# Replacing residues in a nanobody against the MepB protein

## The two chains and the site

The target was MepB protein from Bacillales, and the sequence shown may be one domain of it.

Target sequence: MKDFYRTLSFMNETIYRPIGLLIGNIQAEEQNAKYKAGTFQLSHKTIRFRVANNTPNKIGQFVAVWKKDDENKNRPYTYDEALDLLVVTVFKNRYEYGQFIFPKDILLKNNLLKTDSTEGKMGFRVYPEWDRPESSQGLKTQKWQLRYFIDMKEKKRTELLKWFGQ

The binder was a nanobody, a single antibody domain of 119 residues.

Starting binder sequence: QVQLQESGGGLVQSGGSLRLSCAASRNILIFSIMGWYRQAPGNQRELVASITSEGSAYYVDSVKGRFTISRDIAENTVYLQMNSLNPEDTAVYYCKGALTRSGSLTAYWGKGTQVTVSS

Predicted starting complex, target first:
Amino acid sequence: MKDFYRTLSFMNETIYRPIGLLIGNIQAEEQNAKYKAGTFQLSHKTIRFRVANNTPNKIGQFVAVWKKDDENKNRPYTYDEALDLLVVTVFKNRYEYGQFIFPKDILLKNNLLKTDSTEGKMGFRVYPEWDRPESSQGLKTQKWQLRYFIDMKEKKRTELLKWFGQ
Amino acid sequence: QVQLQESGGGLVQSGGSLRLSCAASRNILIFSIMGWYRQAPGNQRELVASITSEGSAYYVDSVKGRFTISRDIAENTVYLQMNSLNPEDTAVYYCKGALTRSGSLTAYWGKGTQVTVSS
Repeated sequence: MKDFYRTLSFMNETIYRPIGLLIGNIQAEEQNAKYKAGTFQLSHKTIRFRVANNTPNKIGQFVAVWKKDDENKNRPYTYDEALDLLVVTVFKNRYEYGQFIFPKDILLKNNLLKTDSTEGKMGFRVYPEWDRPESSQGLKTQKWQLRYFIDMKEKKRTELLKWFGQ
Repeated sequence: QVQLQESGGGLVQSGGSLRLSCAASRNILIFSIMGWYRQAPGNQRELVASITSEGSAYYVDSVKGRFTISRDIAENTVYLQMNSLNPEDTAVYYCKGALTRSGSLTAYWGKGTQVTVSS
């Protein structure tokens, strides 16, 4: 998908290269292509990448995180299939954006990955700091998600390094 | 079919050493990155050390200077030499390899090997 490569090139030039993170092994994913899906290596971390989308009449943005099973049906990723980080990009507008940086164990803790004891999910809502959810469940979800959120303003981009040990 | 099998775990006294092996069913150079992770009871699985296909190694701070990742390409094996072990190193150790499959970077895991460090 060309949109994935275009988006990733923008991220590399505005975030990764300036802060010294090395991108490699870039693969666009056909599954979830509406969300500019792909995978890559970023220094010593393996990354699953998405861009969330607005949906009509709902606060927050939606992202799909499913794969096909052997019977060609959609299912959640398992804990073992999860890469080191799920990175979900959210745009406020054409040039202003943030990223959620979710370690796999945080995804597990929040029932987003399948195990023997958790169902996982094939998609979920993210609430960047500029969204104002009104329901108690939305506020609760935003509260934990914002711990993993970086508004990609120039001053804050280096906060990403905490996930990479420099 | 890609398979990874760990061995070399066991019980060791504090201050002792162990060498873990991860045998791959395929040439290990097909993996863009291979690594060792560990999981103690009640904790999350965490990276310990990794090595890229080019041979560049990375270590988390808690093991630097004590652990060494290496490989034998001819034997399709990745090693973790663990020295100066302490009880906090007690965990199941897992081998991971990542390679591109079906248009996606895909992780493969071994079954794990138990390391127990007694005081």

Residues in both chains are numbered sequentially along the sequences shown, so binder numbers do not follow an antibody scheme. Every structure, contact and change in binding described here was computed, and none has been confirmed by experiment.

The binder faced a mixed surface on the target. One part was acidic, with Asp80, Glu81 and Asp84. Another was polar, with Asn25, Gln27, Glu29, Gln41 and His44 of the target, and near it lay the strand residues Thr39, Phe40 and Thr46.

In the starting model, binder Ser32 and Ile33, in the first loop (CDR1), met the target's Asn25, Gln41 and His44. Tyr58, in the second loop (CDR2), also lay against His44. The third loop (CDR3) supplied Lys96, paired with the target's Asp84, and Leu105, seated on Thr39, Phe40 and Thr46. From the binder's framework, Arg45 formed a salt bridge with the target's Asp80, and Trp109 hydrogen-bonded to that residue's backbone.

Each variant below was compared with the template, meaning the best design found up to that point.

## p.Ile33Val

Here is what p.Ile33Val was predicted to do to this binder: it lowered affinity, by a large margin. In the template, CDR1 residue Ile33 packed against the target's Gln41 and His44. The model could not place the valine variant with confidence, so its new contacts are unknown. Valine is shorter than isoleucine, and a less well filled contact is a plausible reason. The template kept Ile33.

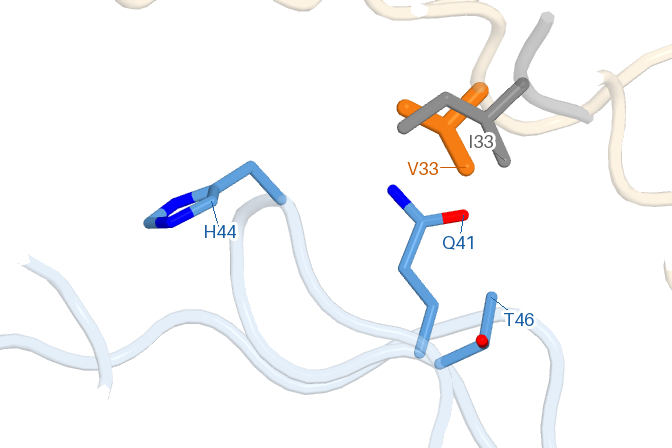
Close-up of p.Ile33Val, with the old side chain in gray, the new one in orange, and target residues Gln41, His44 and Thr46 in blue. Each close-up shows one of several predicted models, with close polar atoms joined by dashes; the discussion ignores those that don't recur across predictions.

## p.Tyr58Ile

The p.Tyr58Ile variant showed reduced predicted binding to the target, a plain loss rather than a large one. Tyr58 in CDR2 had packed on the target's His44, and isoleucine still did. The differences appeared elsewhere. Binder Trp109 lost its hydrogen bond to the backbone of the target's Asp80, while binder Arg45 came close to the target's Lys104, which carries the same charge. Binder Gln44 did gain packing on the target's Ile106. The lost hydrogen bond and the repulsion between like charges probably outweighed that gain. Tyr58 stayed in the template.

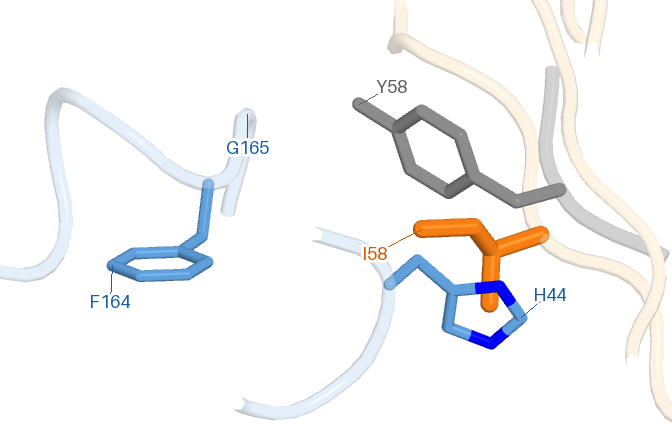
Close-up of p.Tyr58Ile near target residues His44, Phe164 and Gly165.

## p.Ser32Ile

Engineered into the template, p.Ser32Ile was predicted to loosen binding to the target severely. Ser32 in CDR1 had hydrogen-bonded to the target's Asn25 and Gln41. Isoleucine has no side-chain group that can form such bonds, and it would set a greasy surface against two polar residues. That mismatch is a likely reason, although the model offered no dependable arrangement in which to check it. The serine remained.

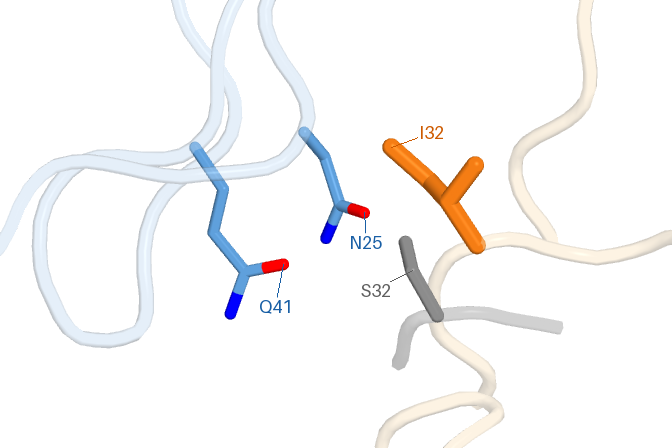
Close-up of p.Ser32Ile near target residues Asn25 and Gln41.

## p.Leu105Met

Summary for p.Leu105Met: a setback, and a large one by prediction. Leu105 in CDR3 packed on the target's Thr39, Phe40 and Thr46, and its backbone hydrogen-bonded to Thr39. Methionine is also hydrophobic, but it is longer and more flexible, so it may have filled the same space less neatly. The pose of the variant was too uncertain to show which contacts survived. Leu105 was retained.

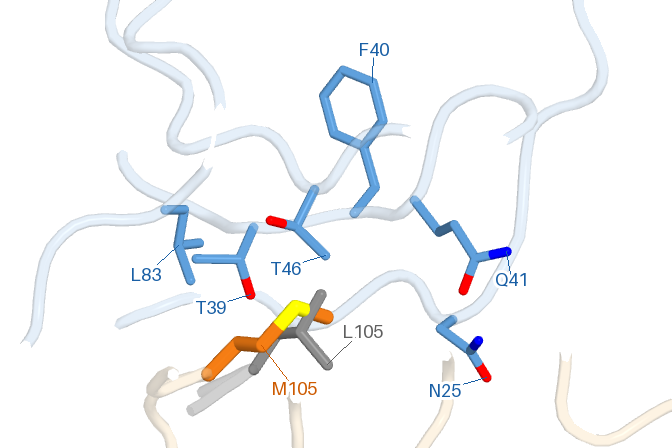
Close-up of p.Leu105Met near target residues Asn25, Thr39, Phe40, Gln41, Thr46 and Leu83.

## p.Ile33Leu/p.Tyr58Phe/p.Ser104Lys

Binding to the target after p.Ile33Leu/p.Tyr58Phe/p.Ser104Lys: reduced, tentatively, with a large predicted drop. In the template, Ile33 packed on the target's Gln41 and His44, Tyr58 packed on His44, and CDR3 residue Ser104 both touched and hydrogen-bonded to the target's Glu29. Leucine changed the shape at 33, phenylalanine removed the hydroxyl at 58, and lysine brought a positive charge towards Glu29. Opposite charges at 104 might look attractive on paper, yet the combination fared badly. With three replacements made together and no reliable pose, the loss cannot be assigned to any one of them. None was carried forward.

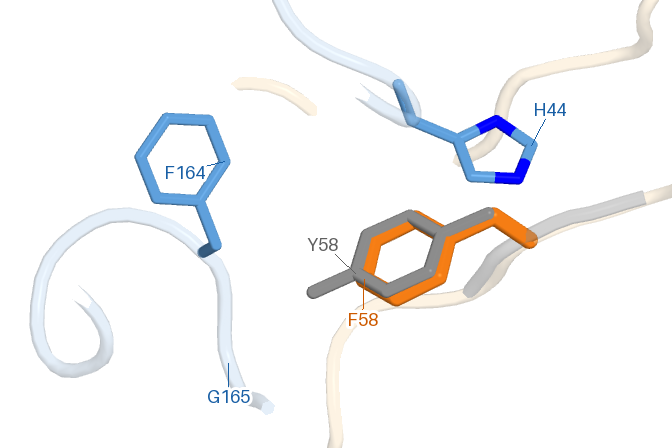
The p.Tyr58Phe replacement from this variant, laid onto the template's pose near target residues His44, Phe164 and Gly165.

## p.Ala98Val

p.Ala98Val / the MepB protein: favorable, by prediction. Ala98 in CDR3 had come only marginally near the target's Thr46, whereas valine packed against it. There was a cost, because neighboring Lys96 lost its hydrogen bond to the same threonine. The larger hydrophobic side chain probably filled space that alanine had left open, and this seems to have more than repaid the lost bond. Val98 entered the template.

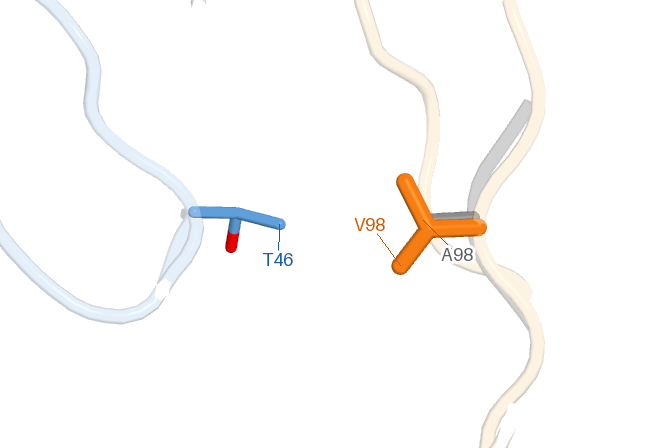
Close-up of p.Ala98Val near target residue Thr46.

## p.Leu29Gly/p.Ser32Gly/p.Ile33Val

Here is what p.Leu29Gly/p.Ser32Gly/p.Ile33Val was predicted to do in the Val98 template: it lowered affinity greatly. All three residues lie in CDR1. Leu29 had no steady contact with the target, Ser32 hydrogen-bonded to the target's Gln41, and Ile33 packed on Gln41 and His44. Two glycines and a valine took away side-chain bulk and may have made the loop more flexible. No trustworthy placement emerged, and the separate contributions cannot be told apart. The template was unchanged.

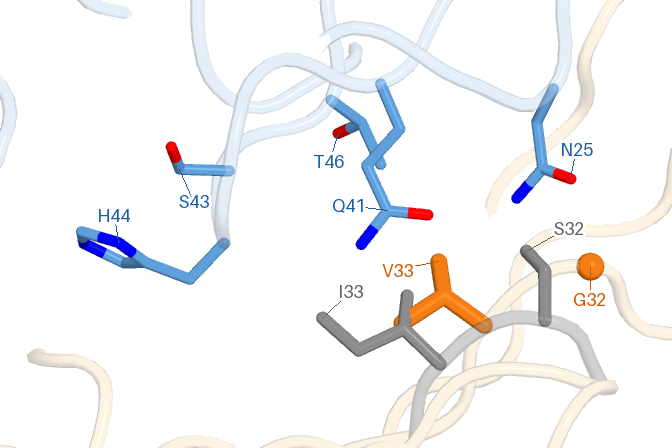
Close-up of p.Ser32Gly and p.Ile33Val near target residues Asn25, Gln41, Ser43, His44 and Thr46.

## p.Ile33Val, tested again

The p.Ile33Val variant, now built with Val98 present, showed much reduced predicted binding to the target. This time the contacts could be read. Ile33 had packed on both Gln41 and His44 of the target, while Val33 kept only Gln41. The shorter side chain probably no longer reached the histidine. Ile33 therefore stayed.

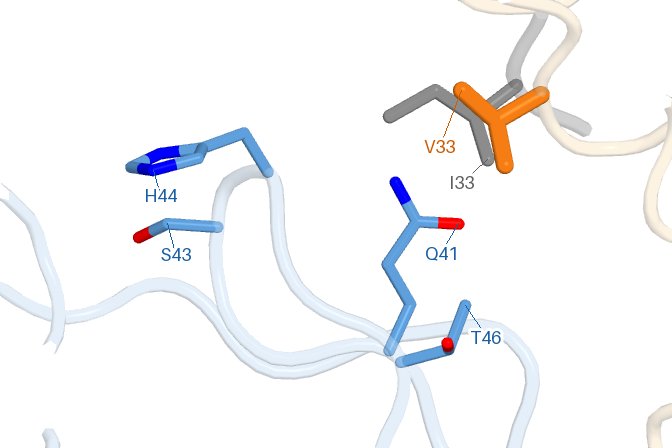
Close-up of p.Ile33Val in the Val98 template, near target residues Gln41, Ser43, His44 and Thr46.

## p.Ala107Pro

Engineered into the template, p.Ala107Pro was predicted to tighten binding to the target by a large margin. Ala107, near the end of CDR3, had made only slight contact with the target's Asp80. Proline packed on the target's Glu81 and Leu83 instead. Its ring offers more surface than alanine's methyl group and also stiffens the chain, either of which could have helped. Pro107 joined Val98 in the template.

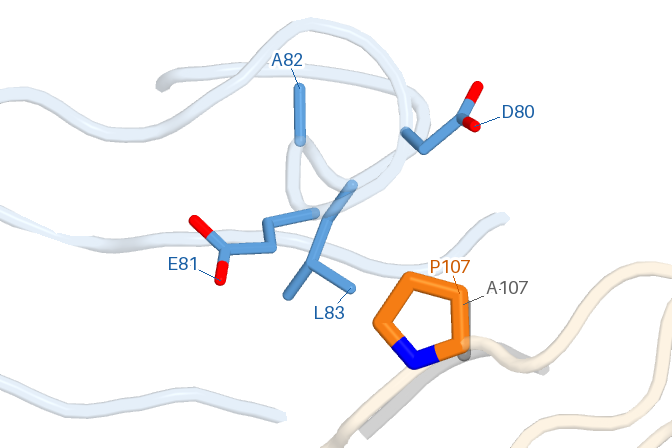
Close-up of p.Ala107Pro near target residues Asp80, Glu81, Ala82 and Leu83.

## p.Ser32His/p.Gly103Thr/p.Ser104Thr

Summary for p.Ser32His/p.Gly103Thr/p.Ser104Thr: a setback, with a large predicted loss. In the template, Ser32 packed on the target's Asn25 and hydrogen-bonded to Gln41. Gly103 in CDR3 lay close to the target's Gln27, Ala28 and Glu29, and Ser104 touched and hydrogen-bonded to Glu29. Every replacement was bulkier than the residue it displaced, so crowding is a reasonable suspicion. The model settled on no clear pose, however, and the three effects cannot be separated. All three original residues were kept.

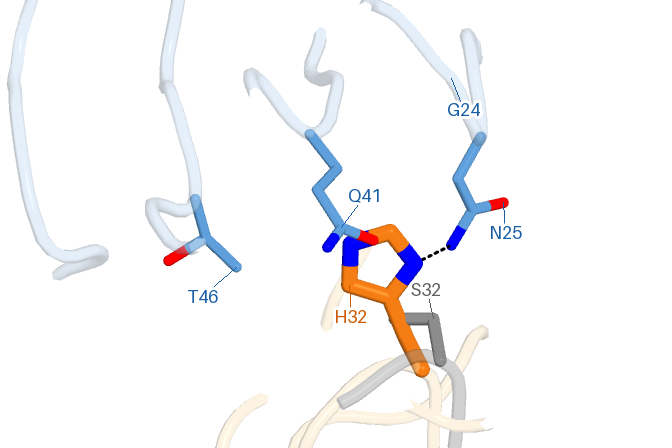
Close-up of p.Ser32His near target residues Gly24, Asn25, Gln41 and Thr46.

## p.Leu29Gly/p.Ser32Gly/p.Ile33Val, tested again

Binding to the target after p.Leu29Gly/p.Ser32Gly/p.Ile33Val, with Pro107 now in place: unchanged, tentatively, by prediction. Residue 29 made no steady contact before or after. Ser32 had packed on the target's Asn25 and hydrogen-bonded to Gln41; Gly32 kept a bond to Gln41 through its backbone. Ile33 had packed on His44, while Val33 merely skimmed the target.

Around them, binder Ser102 and Gly103 gained backbone hydrogen bonds to the target's Gln27, and Thr100 moved its packing from Gln27 to Asn25. Against this, Tyr37 lost its hydrogen bond to the target's Asp84, and Ser104 lost its bond to Glu29. The gains and losses appear to have roughly cancelled. The template was not altered.

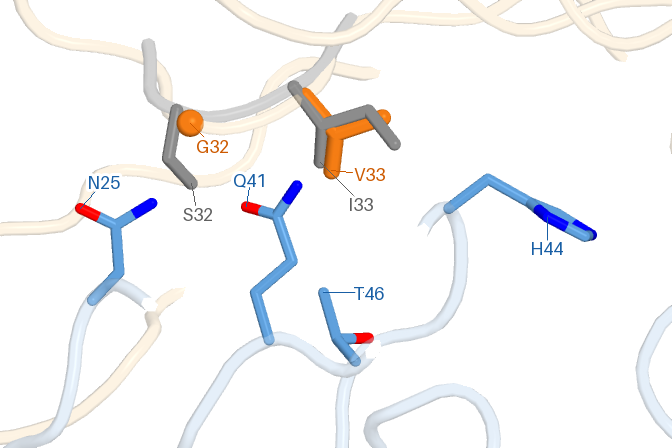
Close-up of p.Ser32Gly and p.Ile33Val near target residues Asn25, Gln41, His44 and Thr46.

## p.Ser32Gly/p.Ile33Val/p.Glu54Asp

p.Ser32Gly/p.Ile33Val/p.Glu54Asp / the MepB protein: favorable, by prediction. Here Leu29 was left alone. Gly32 again hydrogen-bonded to the target's Gln41 through its backbone, in place of the serine's contacts with Asn25 and Gln41. Ile33 had packed on His44, whereas Val33 packed on Gln41. Residue 54, in CDR2, made no steady contact as glutamate or as aspartate.

Binder Thr52 now packed on His44, and Thr100 packed on Asn25 while its backbone hydrogen-bonded to Gln27. The bonds from Tyr37 to Asp84 and from Ser104 to Glu29 were lost. The new contacts may have compensated, but credit belongs to the set, not to any single replacement. Gly32, Val33 and Asp54 all entered the template.

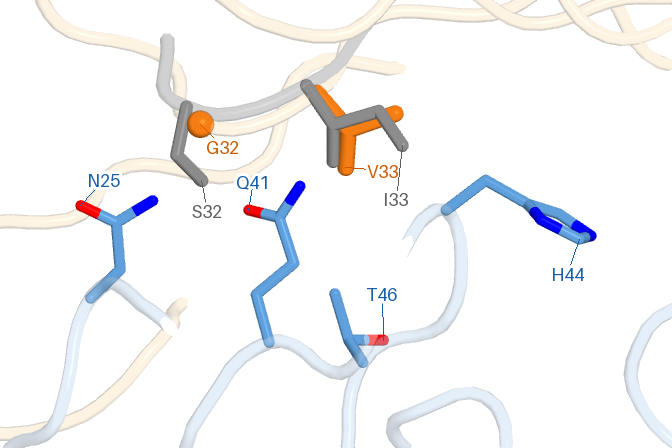
Close-up of p.Ser32Gly and p.Ile33Val, from the variant that also carried p.Glu54Asp, near target residues Asn25, Gln41, His44 and Thr46.

## p.Ser50Asp

Here is what p.Ser50Asp was predicted to do to this binder: it lowered affinity, by a large margin. Ser50 in CDR2 had only a faint contact with the target's His44. Aspartate is larger and negatively charged, and it may have been poorly accommodated where a small, neutral side chain had fitted. Without a confident pose, the contacts cannot settle the matter. Ser50 was kept.

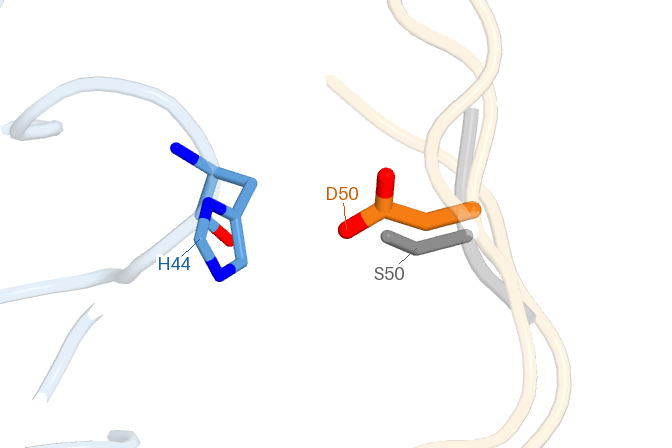
Close-up of p.Ser50Asp near target residue His44.

## p.Gly103Asp

The p.Gly103Asp variant showed greatly reduced predicted binding to the target. Gly103 in CDR3 had offered its backbone to the target's Gln27 in a hydrogen bond. Glycine has no side chain, so aspartate added both bulk and negative charge to a closely approached stretch of loop, which probably disturbed it. The resulting position was not resolved reliably. Gly103 stayed in the template.

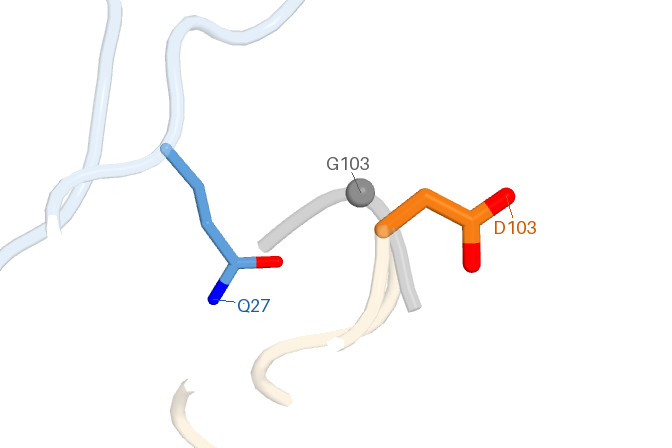
The p.Gly103Asp replacement laid onto the template's pose near target residue Gln27.

## p.Gly32Asn

Engineered into the template, p.Gly32Asn was predicted to loosen binding to the target by a large margin. Gly32 had used its backbone to hydrogen-bond to the target's Gln41. Asn32 lost that bond and packed on Asn25 instead. Binder Thr52 also left His44, and Thr100 gave up its contacts with Asn25 and its backbone bond to Gln27, packing on Gln27 instead. Ser104 gained hydrogen bonds to the target's Glu29 and Arg48, but these did not rescue the prediction. The added side chain probably displaced the loop. Glycine remained.

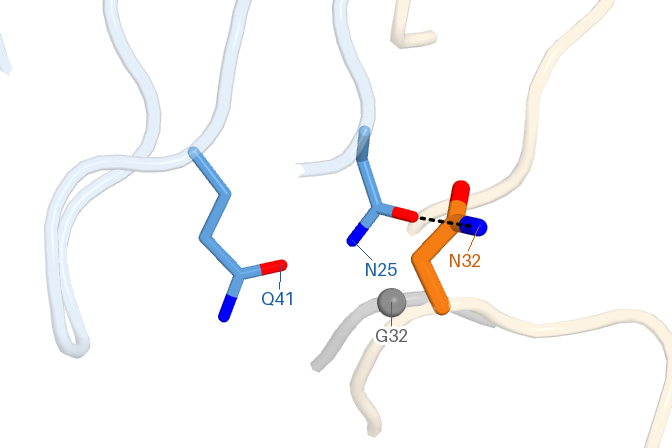
Close-up of p.Gly32Asn near target residues Asn25 and Gln41.

## p.Gly32Thr

Summary for p.Gly32Thr: a setback by prediction, plain but not as large as the one with asparagine. Thr32 packed on the target's Asn25 and still hydrogen-bonded to Gln41. Even so, Thr52 again lost His44, and Thr100 exchanged its contacts with Asn25 and its backbone bond to Gln27 for packing on Gln27. Ser104 regained a hydrogen bond to Glu29. Bulk at position 32 again seems the likeliest cause of the shift, and keeping the bond to Gln41 may have softened the loss. The template kept Gly32.

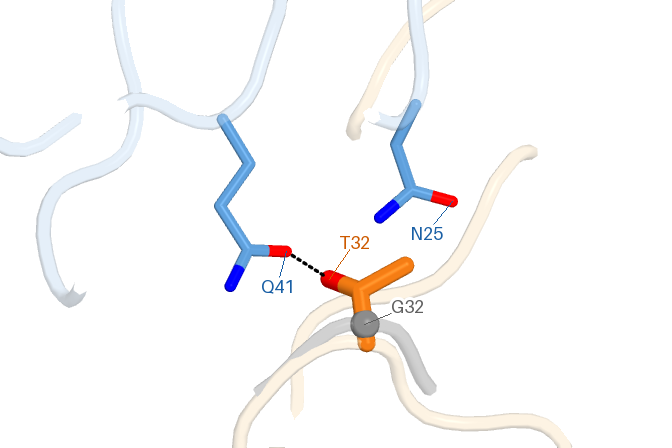
Close-up of p.Gly32Thr near target residues Asn25 and Gln41.

## p.Val98Leu

Binding to the target after p.Val98Leu: reduced, tentatively, with a large predicted drop. Val98 in CDR3 had packed on the target's Thr46. Leucine is equally hydrophobic in character but larger, and the space that welcomed valine in place of alanine may have had no room for more. The model gave no firm pose to confirm this. Val98 was retained.

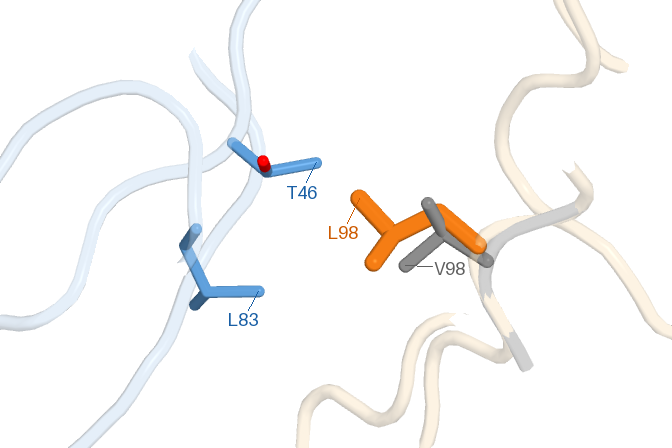
The p.Val98Leu replacement laid onto the template's pose near target residues Thr46 and Leu83.

## p.Pro107Ala

p.Pro107Ala / the MepB protein: unfavorable, by prediction, and strongly so. This variant restored the starting residue at position 107. Pro107 had packed on the target's Glu81 and Leu83, and alanine, with less surface and a freer backbone, probably could not replace that contact. The pose became unreliable, so the loss could not be traced contact by contact. Pro107 stayed.

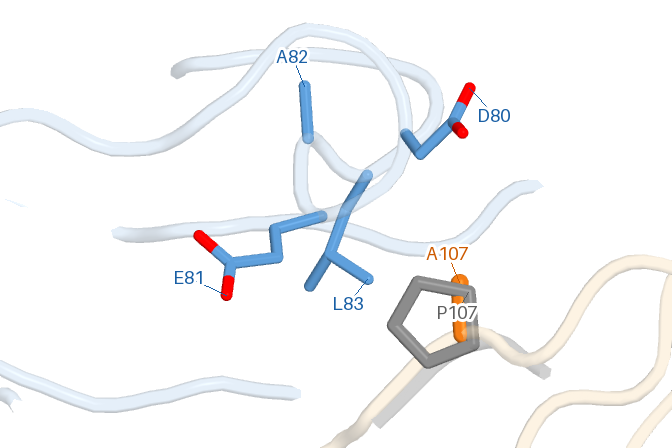
Close-up of p.Pro107Ala near target residues Asp80, Glu81, Ala82 and Leu83.

## The best design

The best design was the template formed by p.Ser32Gly/p.Ile33Val/p.Glu54Asp on top of p.Ala98Val and p.Ala107Pro. Its predicted binding was far better than that of the starting binder, and its modelled interface was confident.

Final binder sequence: QVQLQESGGGLVQSGGSLRLSCAASRNILIFGVMGWYRQAPGNQRELVASITSDGSAYYVDSVKGRFTISRDIAENTVYLQMNSLNPEDTAVYYCKGVLTRSGSLTPYWGKGTQVTVSS

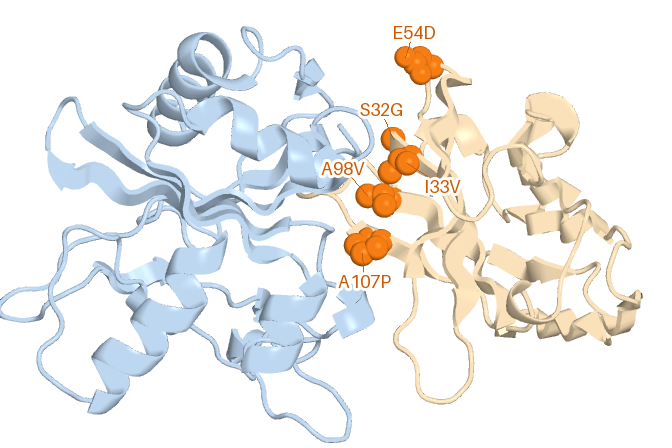
The whole final complex, with the target in pale blue, the binder in pale orange, and the side chains that differ from the start as orange spheres.

## What this target wants from a binder

The predictions favored a CDR3 that fits closely. Position 107 gave the clearest lesson: proline against the target's Glu81 and Leu83 was strongly preferred to alanine, whichever way the exchange was made. Position 98, facing Thr46, favored a mid-sized hydrophobic side chain, with valine ahead of both alanine and leucine. Position 105 favored leucine over methionine against Thr39, Phe40 and Thr46. Position 103 is best left as glycine, since aspartate did badly there, and threonine did so within a combination.

In CDR1, positions 32 and 33 should be considered together. Valine at 33 was poor when introduced alone, but it was accepted beside Gly32 once Pro107 was present. In that final setting, glycine at 32 was favored over asparagine and threonine, and its backbone reached Gln41. Isoleucine at 32 also did badly in the starting binder. The part played by Asp54 remains unproven.

In CDR2, tyrosine at 58 was favored over isoleucine near His44, and a negative charge at 50 should be avoided. The acidic part of the target was met by Arg45 at Asp80 and Lys96 at Asp84, with Trp109 bonding to the backbone of Asp80. Those three binder residues were never replaced, so keeping them is a sensible default and not a tested rule.